# Editing a minibinder against a DUF427 domain-containing protein

The binder covers a surface of strands and loops on a DUF427 domain-containing protein from Hyphomicrobiales. Aromatic side chains there offer broad faces for packing, and a short loop exposes backbone groups that can form hydrogen bonds. The binder, 83 residues long, meets this surface with its second and third helices and a C-terminal tail.

Target sequence: MNAFAKIEVPPVEGAIRNPGNPHHFMVLKPVKGTVSIFRGEDLLARTTNALRLIEIGKTVYDPTLYIPAKDVVISLEEIDKNSQCPLKGQASYYEYEGEEIAWSYTEPYDFADGLKDHFSFWASKVWIEEGE

Starting binder sequence: GREEMEREVEELMARLERLLAEIEAAEPNVPASLVSETLRVMNRLIYLLSKLGGPEHEALKERVLAINKEVGERYDNGPHRDQ

Predicted starting complex, target first:
């Protein structure tokens, strides 16, 4: 048999799985240390309680950081844009100074509740500094 | 200090040129890690150039912002909406 005939996803501790497709899953890992998020020289957020989301869907997605809402230090304005993920729930989108810059899963599924009250920022629009 | 930031800008501009060449060479199958590193470099540059200020740095920042917009629109997938 061809060594590439089948690849099975092993059991993963802490996996949060899409109930309609268990091969689609994520893990939320606490980030040790301080995360600071900047746009230009503006500090947007700073926290010691960030989460790193690692997600397997059609591919292994690049990890993303989720920041507690209480640690965002600027005003984010909700815009008329939403999206739906079968793993995470419904996301709302936010702008800063007239530009869409962040999203939040404002209606996460029960099994994805760890995402509630967190924001993530578009990687193309912010500088992220992870310290100790 | 200011001299260290200017040196870092020079190093990151050289790195950005190499990363953009790698992206072009990898199309249409650009690795996510290459995109992430390129975005990180550009956003670090924008941060430094904003702190340095002045007409030369503002002009360079505008160039980096234009590149960043193009790369982001093409490759930054945000909340990973494909299921």
């Amino acid at each position: 048999m061809n060594a590439f005939a089948k690849i099975e996803v092993p059991p993963v501790e802490g996996a949060i799985r899409n109930p309609g497709n268990p091969h689609h899953f994520m893990v939320l890992k606490p980030v040790k240390g301080t995360v600071s998020i900047f746009r230009g020289e503006d500090l947007l957020a700073r926290t010691t309680n960030a989460l790193r989301l690692i997600e397997i869907g059609k591919t292994v997605y690049d990890p993303t950081l989720y920041i507690p809402a209480k640690d965002v230090v600027i005003s984010l304005e909700e815009i008329d844009k939403n999206s739906q993920c079968p793993l995470k729930g419904q996301a709302s989108y936010y702008e800063y100074e007239g530009e869409e810059i962040a999203w939040s899963y404002t209606e996460p599924y029960d099994f994805a509740d760890g995402l509630k009250d967190h924001f993530s920022f578009w990687a193309s629009k912010v500088w992220i500094e992870e310290g100790e | 200090g200011r001299e260290e930031m200017e040196r870092e800008v020079e190093e990151l501009m050289a790195r950005l040129e190499r990363l953009l060449a790698e992206i072009e060479a990898a199309e249409p199958n650009v690795p996510a890690s290459l995109v992430s590193e390129t975005l990180r470099v550009m956003n670090r540059l924008i941060y430094l150039l904003s702190k340095l200020g002045g007409p030369e740095h503002e002009a360079l920042k505008e160039r980096v912002l234009a590149i960043n917009k193009e790369v982001g629109e093409r490759y930054d997938n945000g909340p990973h909406r494909d299921q």

On binder helix 2, N43 hydrogen-bonds to the backbone of target A123, S124 and V126, while Y47 lies against target F38 and W127. In the binder's tail, D76 engages target W122, A123 and S124, and P79 rests among target Y93, W103 and W122.

Nothing here is measured: the structures are predicted, and each effect reflects the prediction model's score for the interface. Every round edits the best binder so far, called the parent, and is compared with it.

## Helix 3 and the tip of the tail

Round 1 makes R63->K/D82->E, and the result is a better predicted binder. Position 63 on helix 3 has no lasting contact with the target as either residue. In the tail, D82 packs against target Y61 and hydrogen-bonds to it. Glutamate, one methylene longer, keeps these contacts, reaches target H24 and G57, and bonds to the backbone of target K58. The wider reach may help, but this paired change cannot show which edit matters. Both are carried forward.

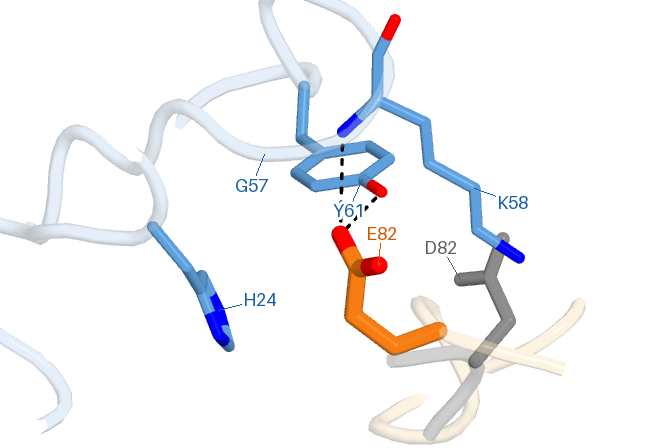
D82->E beside target H24, G57, K58 and Y61, with the old side chain gray, the new one orange and target residues blue. These views use one predicted model apiece and draw its polar contacts as dashes; the description keeps to bonds found in a majority of the models.

Round 2, E56->K, scores far below the parent. Binder E56 sits on helix 3 without a steady target partner, yet the model cannot confidently place the lysine variant. Reversing a charge might disturb the binder's own electrostatics, but the contacts do not explain the result. The parent stays.

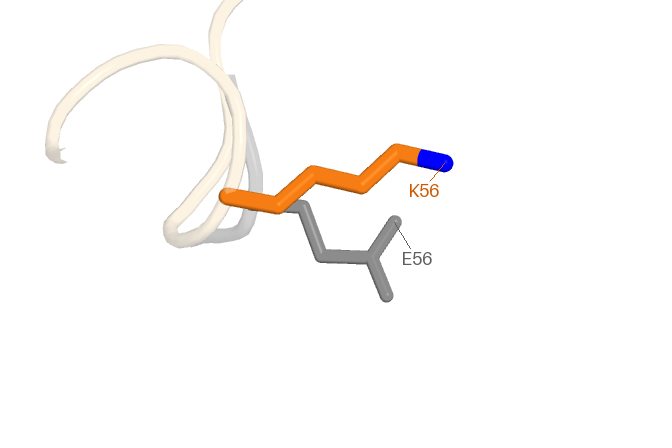
E56->K, with no target residue near enough to be drawn.

## The aromatic patches and the binder's loops

Round 3 combines A32->V/Y47->H/G72->T/H80->N for a predicted loss. V32, like alanine, only grazes target D62. H47 keeps tyrosine's packing against target F38 and W127 and adds a bond to the backbone of target G40, while T72 presses on target S124, which glycine hardly reaches.

In the tail, the parent's H80 hydrogen-bonds to target Y93, whereas N80 only brushes target Q84, C85 and Y105. Binder L39 also loses its packing with target A123, binder S50 its packing with target E41, and binder D76 its bond to the target A123 backbone. The new contacts may come at the cost of the overall fit, though no single edit can be blamed. None is kept.

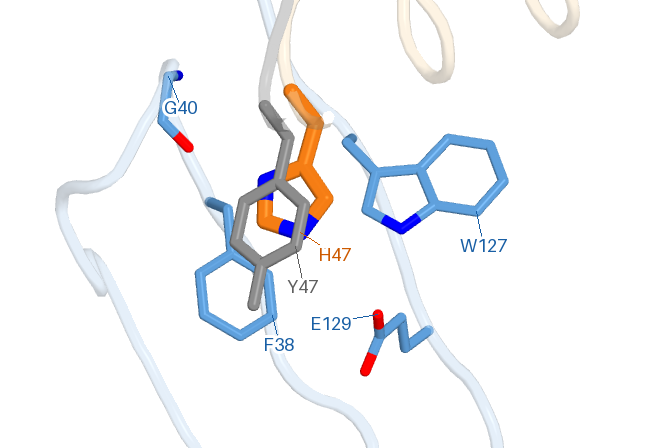
Y47->H among target F38, G40, W127 and E129.

In round 4, P79->V brings a large predicted loss. Proline nestles against target Y93, W103 and W122, and with valine no reliable bound arrangement emerges. Both residues are nonpolar and similar in size, so the likely difference is proline's ring, which fits well against aromatic faces and restrains the backbone. P79 stays.

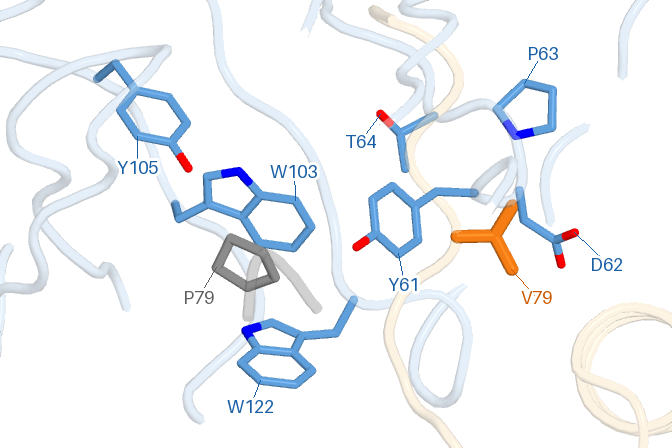
P79->V laid onto the parent's pose, near target Y61, W103, Y105 and W122.

Round 5 tries N77->P, which is superior by the score. Either residue makes only glancing contact with target W122. The changes lie further along the tail: binder H80 gains packing and a hydrogen bond with target S83, while binder R81 loses a salt bridge with target E55. Proline may favor a tail shape that suits the target, helping without adding a contact of its own. This variant becomes the parent.

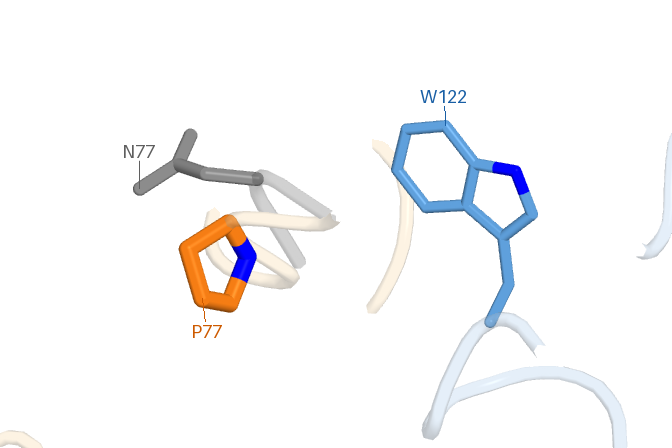
N77->P next to target W122.

Round 6, N29->D, scores about level with the parent. Neither the amide nor the acid at this loop position holds a target contact. Binder H80 loses its contacts with target S83, which suggests that they contribute little. The edit is not adopted.

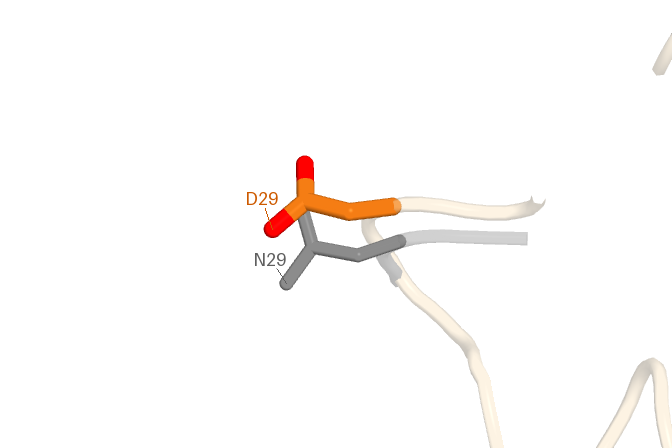
N29->D, with no target residue within drawing distance.

## The target loop around S124

Round 7 makes N43->K/D76->A/G78->I/R81->V and yields a far poorer predicted binder. In the parent, N43 and D76 both bond to the backbone of target A123 and S124. Binder G78 skims target W103 and W122, and binder R81 contacts target Y61 and the backbone of target D62. The variant has no dependable placement. Removing both the amide and the carboxylate that hold the target loop is a plausible cause, but the four edits cannot be separated, and all are dropped.

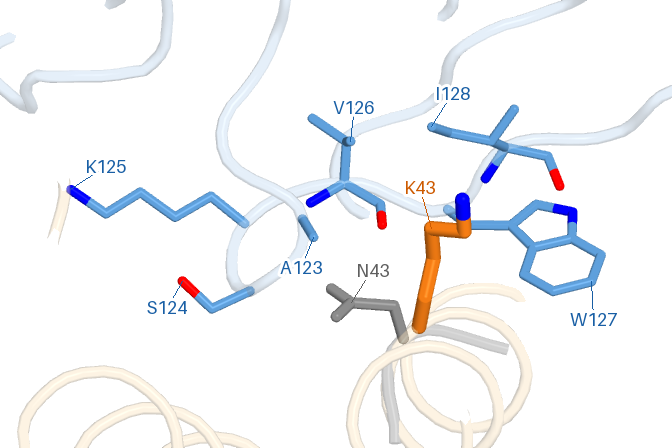
N43->K overlaid on the parent's pose, along target A123 through I128.

With N43->G/R81->Q, round 8 is inferior by the score. Glycine has no side chain to replace asparagine's hydrogen bonds, and it scarcely reaches target V126 and W127. Q81 gives up arginine's contacts with target Y61 and D62, while binder H80 leaves target S83 and Y93 for target Y61. Lost contacts at either edited site could account for the decline. The parent is retained.

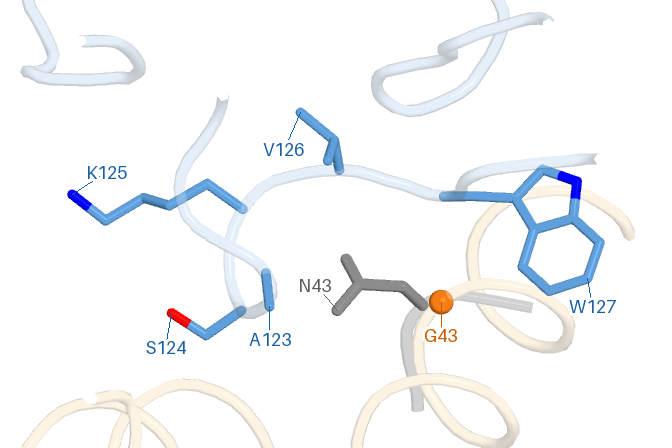
N43->G facing target A123, S124, K125, V126 and W127.

Round 9 tests N43->W alone, and it scores far below the parent. Asparagine's compact amide can both donate and accept hydrogen bonds along the target backbone while packing against target V126 and W127. With tryptophan, the model finds no convincing complex. The indole is probably too bulky here and cannot reproduce that bonding pattern, so N43 remains.

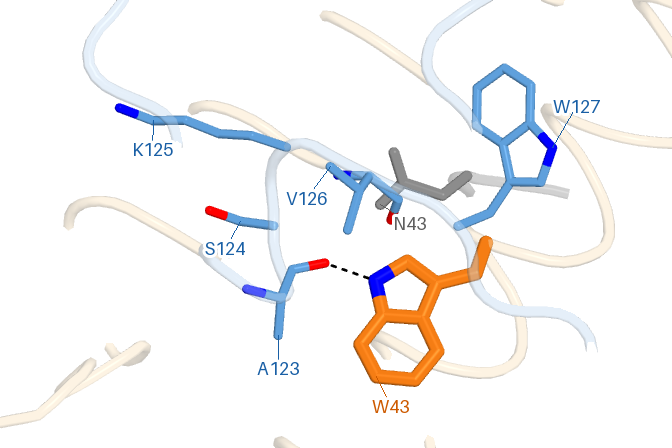
N43->W beside the target stretch from A123 to W127.

Round 10 pairs K51->N/D76->N, giving a large predicted loss. K51 on helix 2 has only a faint contact with target E41. Binder D76, by contrast, packs against the target loop and bonds to both its backbone and the side chain of target S124. The variant's position on the target is uncertain. Asparagine keeps aspartate's size but removes its charge and replaces an acceptor oxygen with a donor group, which could break this network. The edit at 51 may also contribute, and neither is kept.

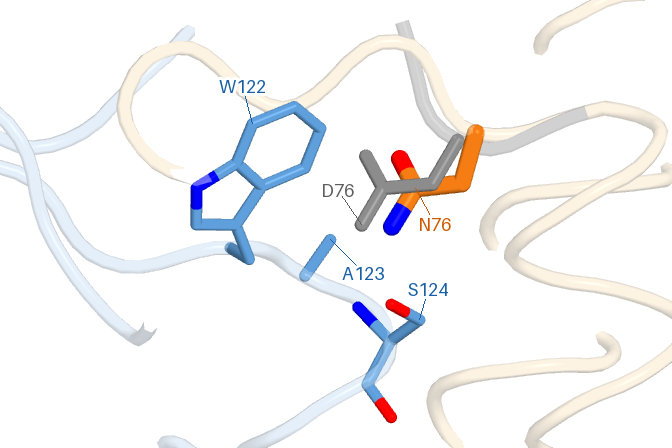
D76->N superimposed on the parent's pose, with target W122, A123 and S124.

## The target strands bearing W103 and W127

Round 11 introduces Y47->Q/G78->D/P79->A/R81->M and is far inferior by the score. The edits remove the binder's aromatic ring from target F38 and W127, put a charge near target W103 and W122, take proline from its aromatic partners, and replace the arginine beside target Y61. No trustworthy pose results, so new contacts cannot be read. Round 4 makes the loss of P79 a suspect, without clearing the other edits. The parent stands.

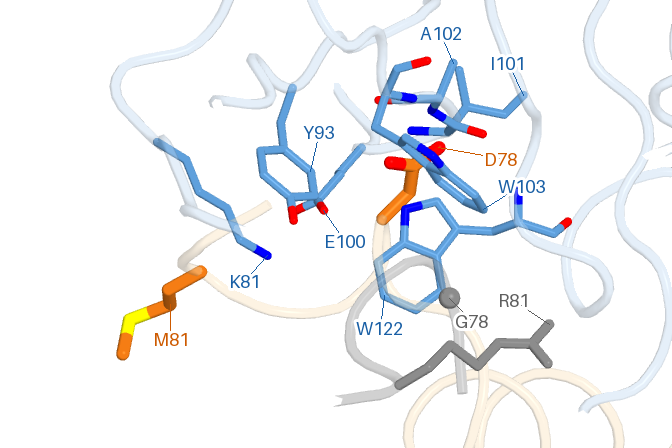
R81->M and G78->D laid onto the parent's pose, near target residues including Y93, E100, W103 and W122.

Round 12, N43->W/R44->V/I46->E/G72->S, is a much poorer predicted binder. In the parent, N43 bonds to the target loop and R44 lies against target W127, while I46 and G72 lightly touch target G40 and S124, respectively. The model cannot settle this variant on the target. Since N43->W has that effect alone, the round says little about the other edits. All are discarded.

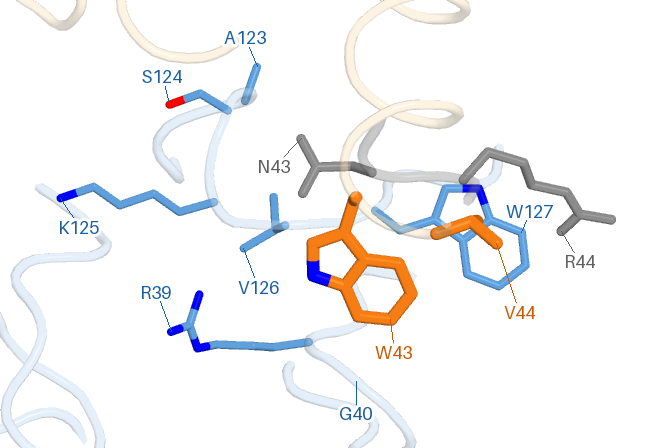
N43->W and R44->V with target R39, G40 and A123 through W127.

## The tail and the adjoining helix

Round 13 makes E82->D, and the score is essentially unchanged. Aspartate keeps the contacts with target Y61 and the backbone of target K58, but no longer packs against target H24 and G57. Binder H80 again trades target S83 and Y93 for target Y61. Glutamate's extra reach therefore seems dispensable in this parent, which cautions against crediting it with the gain in round 1. The parent keeps E82.

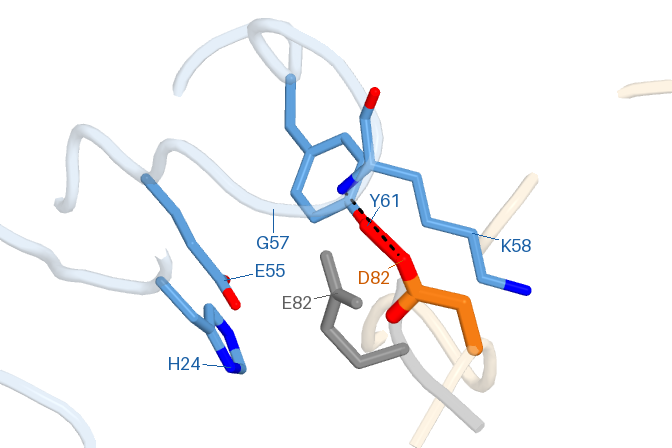
E82->D among target H24, E55, G57, K58 and Y61.

In round 14, D76->E scores below the parent. Glutamate makes the same kinds of contact with target W122, A123 and S124, but the surroundings shift. Binder N43 loses its bond to the target S124 backbone, and binder H80 loses its bond to target Y93 while gaining packing with target Q84 and C85. The backbone of binder P79 gains a bond to target K88. The longer acid probably preserves its own contacts by displacing other parts of the binder. D76 is retained.

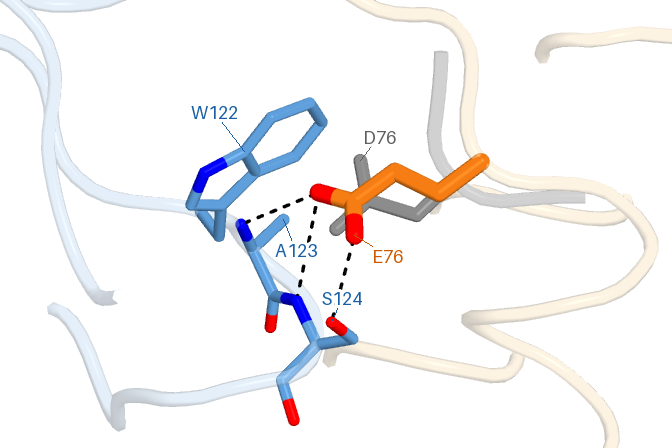
D76->E against target W122, A123 and S124.

Round 15 tries G78->E, with a large predicted loss. Glycine lies just within reach of target W103 and W122, and the glutamate variant cannot be placed with confidence. There may be no room for a charged side chain beside those rings, or the tail may need backbone angles that glycine adopts most easily. The edit is dropped.

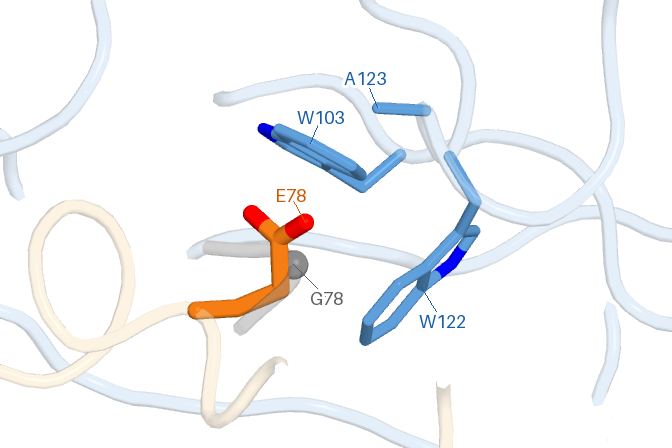
G78->E near target W103, W122 and A123.

Round 16 makes L65->A/V71->F/E73->D/R74->K for a predicted gain. All four positions lie on helix 3, and none steadily contacts the target before or after. Binder H80 even loses its contacts with target S83 and Y93, so the interface contacts do not explain the gain. The edits may alter how the helix packs within the binder or presents the tail. They are carried forward as a group.

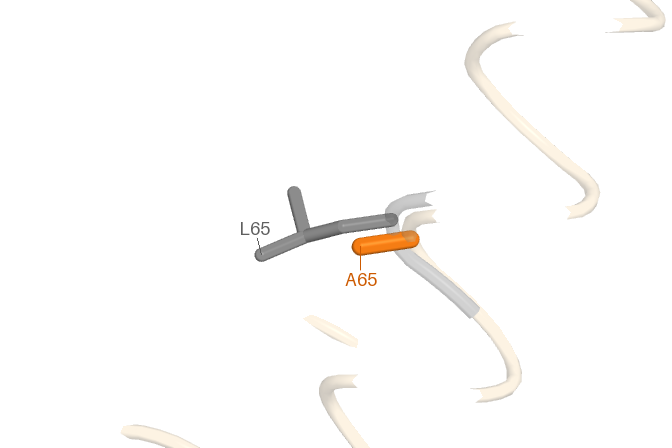
L65->A, with no target residue close enough to show.

## What the target wants from a binder

The round 16 design is the best overall and scores far above the start. It carries R63->K/L65->A/V71->F/E73->D/R74->K/N77->P/D82->E, and its interface is predicted with confidence.

Final binder sequence: GREEMEREVEELMARLERLLAEIEAAEPNVPASLVSETLRVMNRLIYLLSKLGGPEHEALKEKVAAINKEFGDKYDPGPHREQ

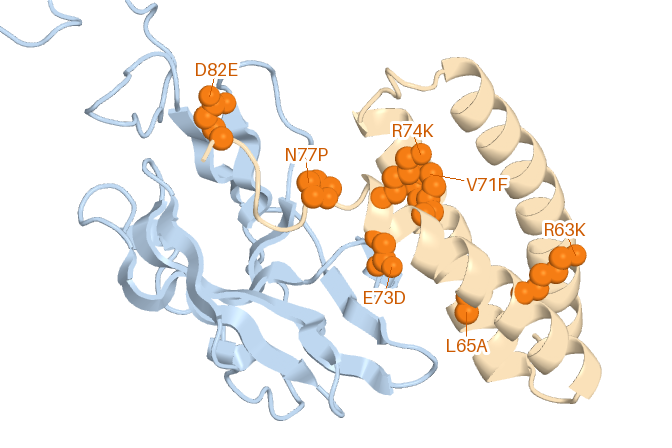
The whole final complex, with the target pale blue, the binder pale orange and side chains that differ from the start as orange spheres.

The predictions favor short, polar side chains against the target loop around S124: asparagine at binder position 43 and aspartate at 76, accompanied by binder N68. Size appears to matter, since tryptophan at 43 and even one extra methylene at 76 each bring a predicted loss.

Around this polar center, the favored design packs against the target's aromatic rings. Binder P79 meets target Y93, W103 and W122, and binder Y47 and R44 cover target W127, although these two are never edited alone. At the tip of the tail, binder R81 and an acid at 82 engage target Y61, with aspartate and glutamate scoring alike when compared directly.

The predictions also favor proline, glycine and proline at binder positions 77 to 79, probably for the shape they give the tail. They argue against glutamate at 78, valine at 79 and lysine at 56. Every predicted gain leaves binder N43, D76, G78 and P79 intact and includes an edit with little or no target contact, so the favored approach is to preserve that core and explore the positions that may support it.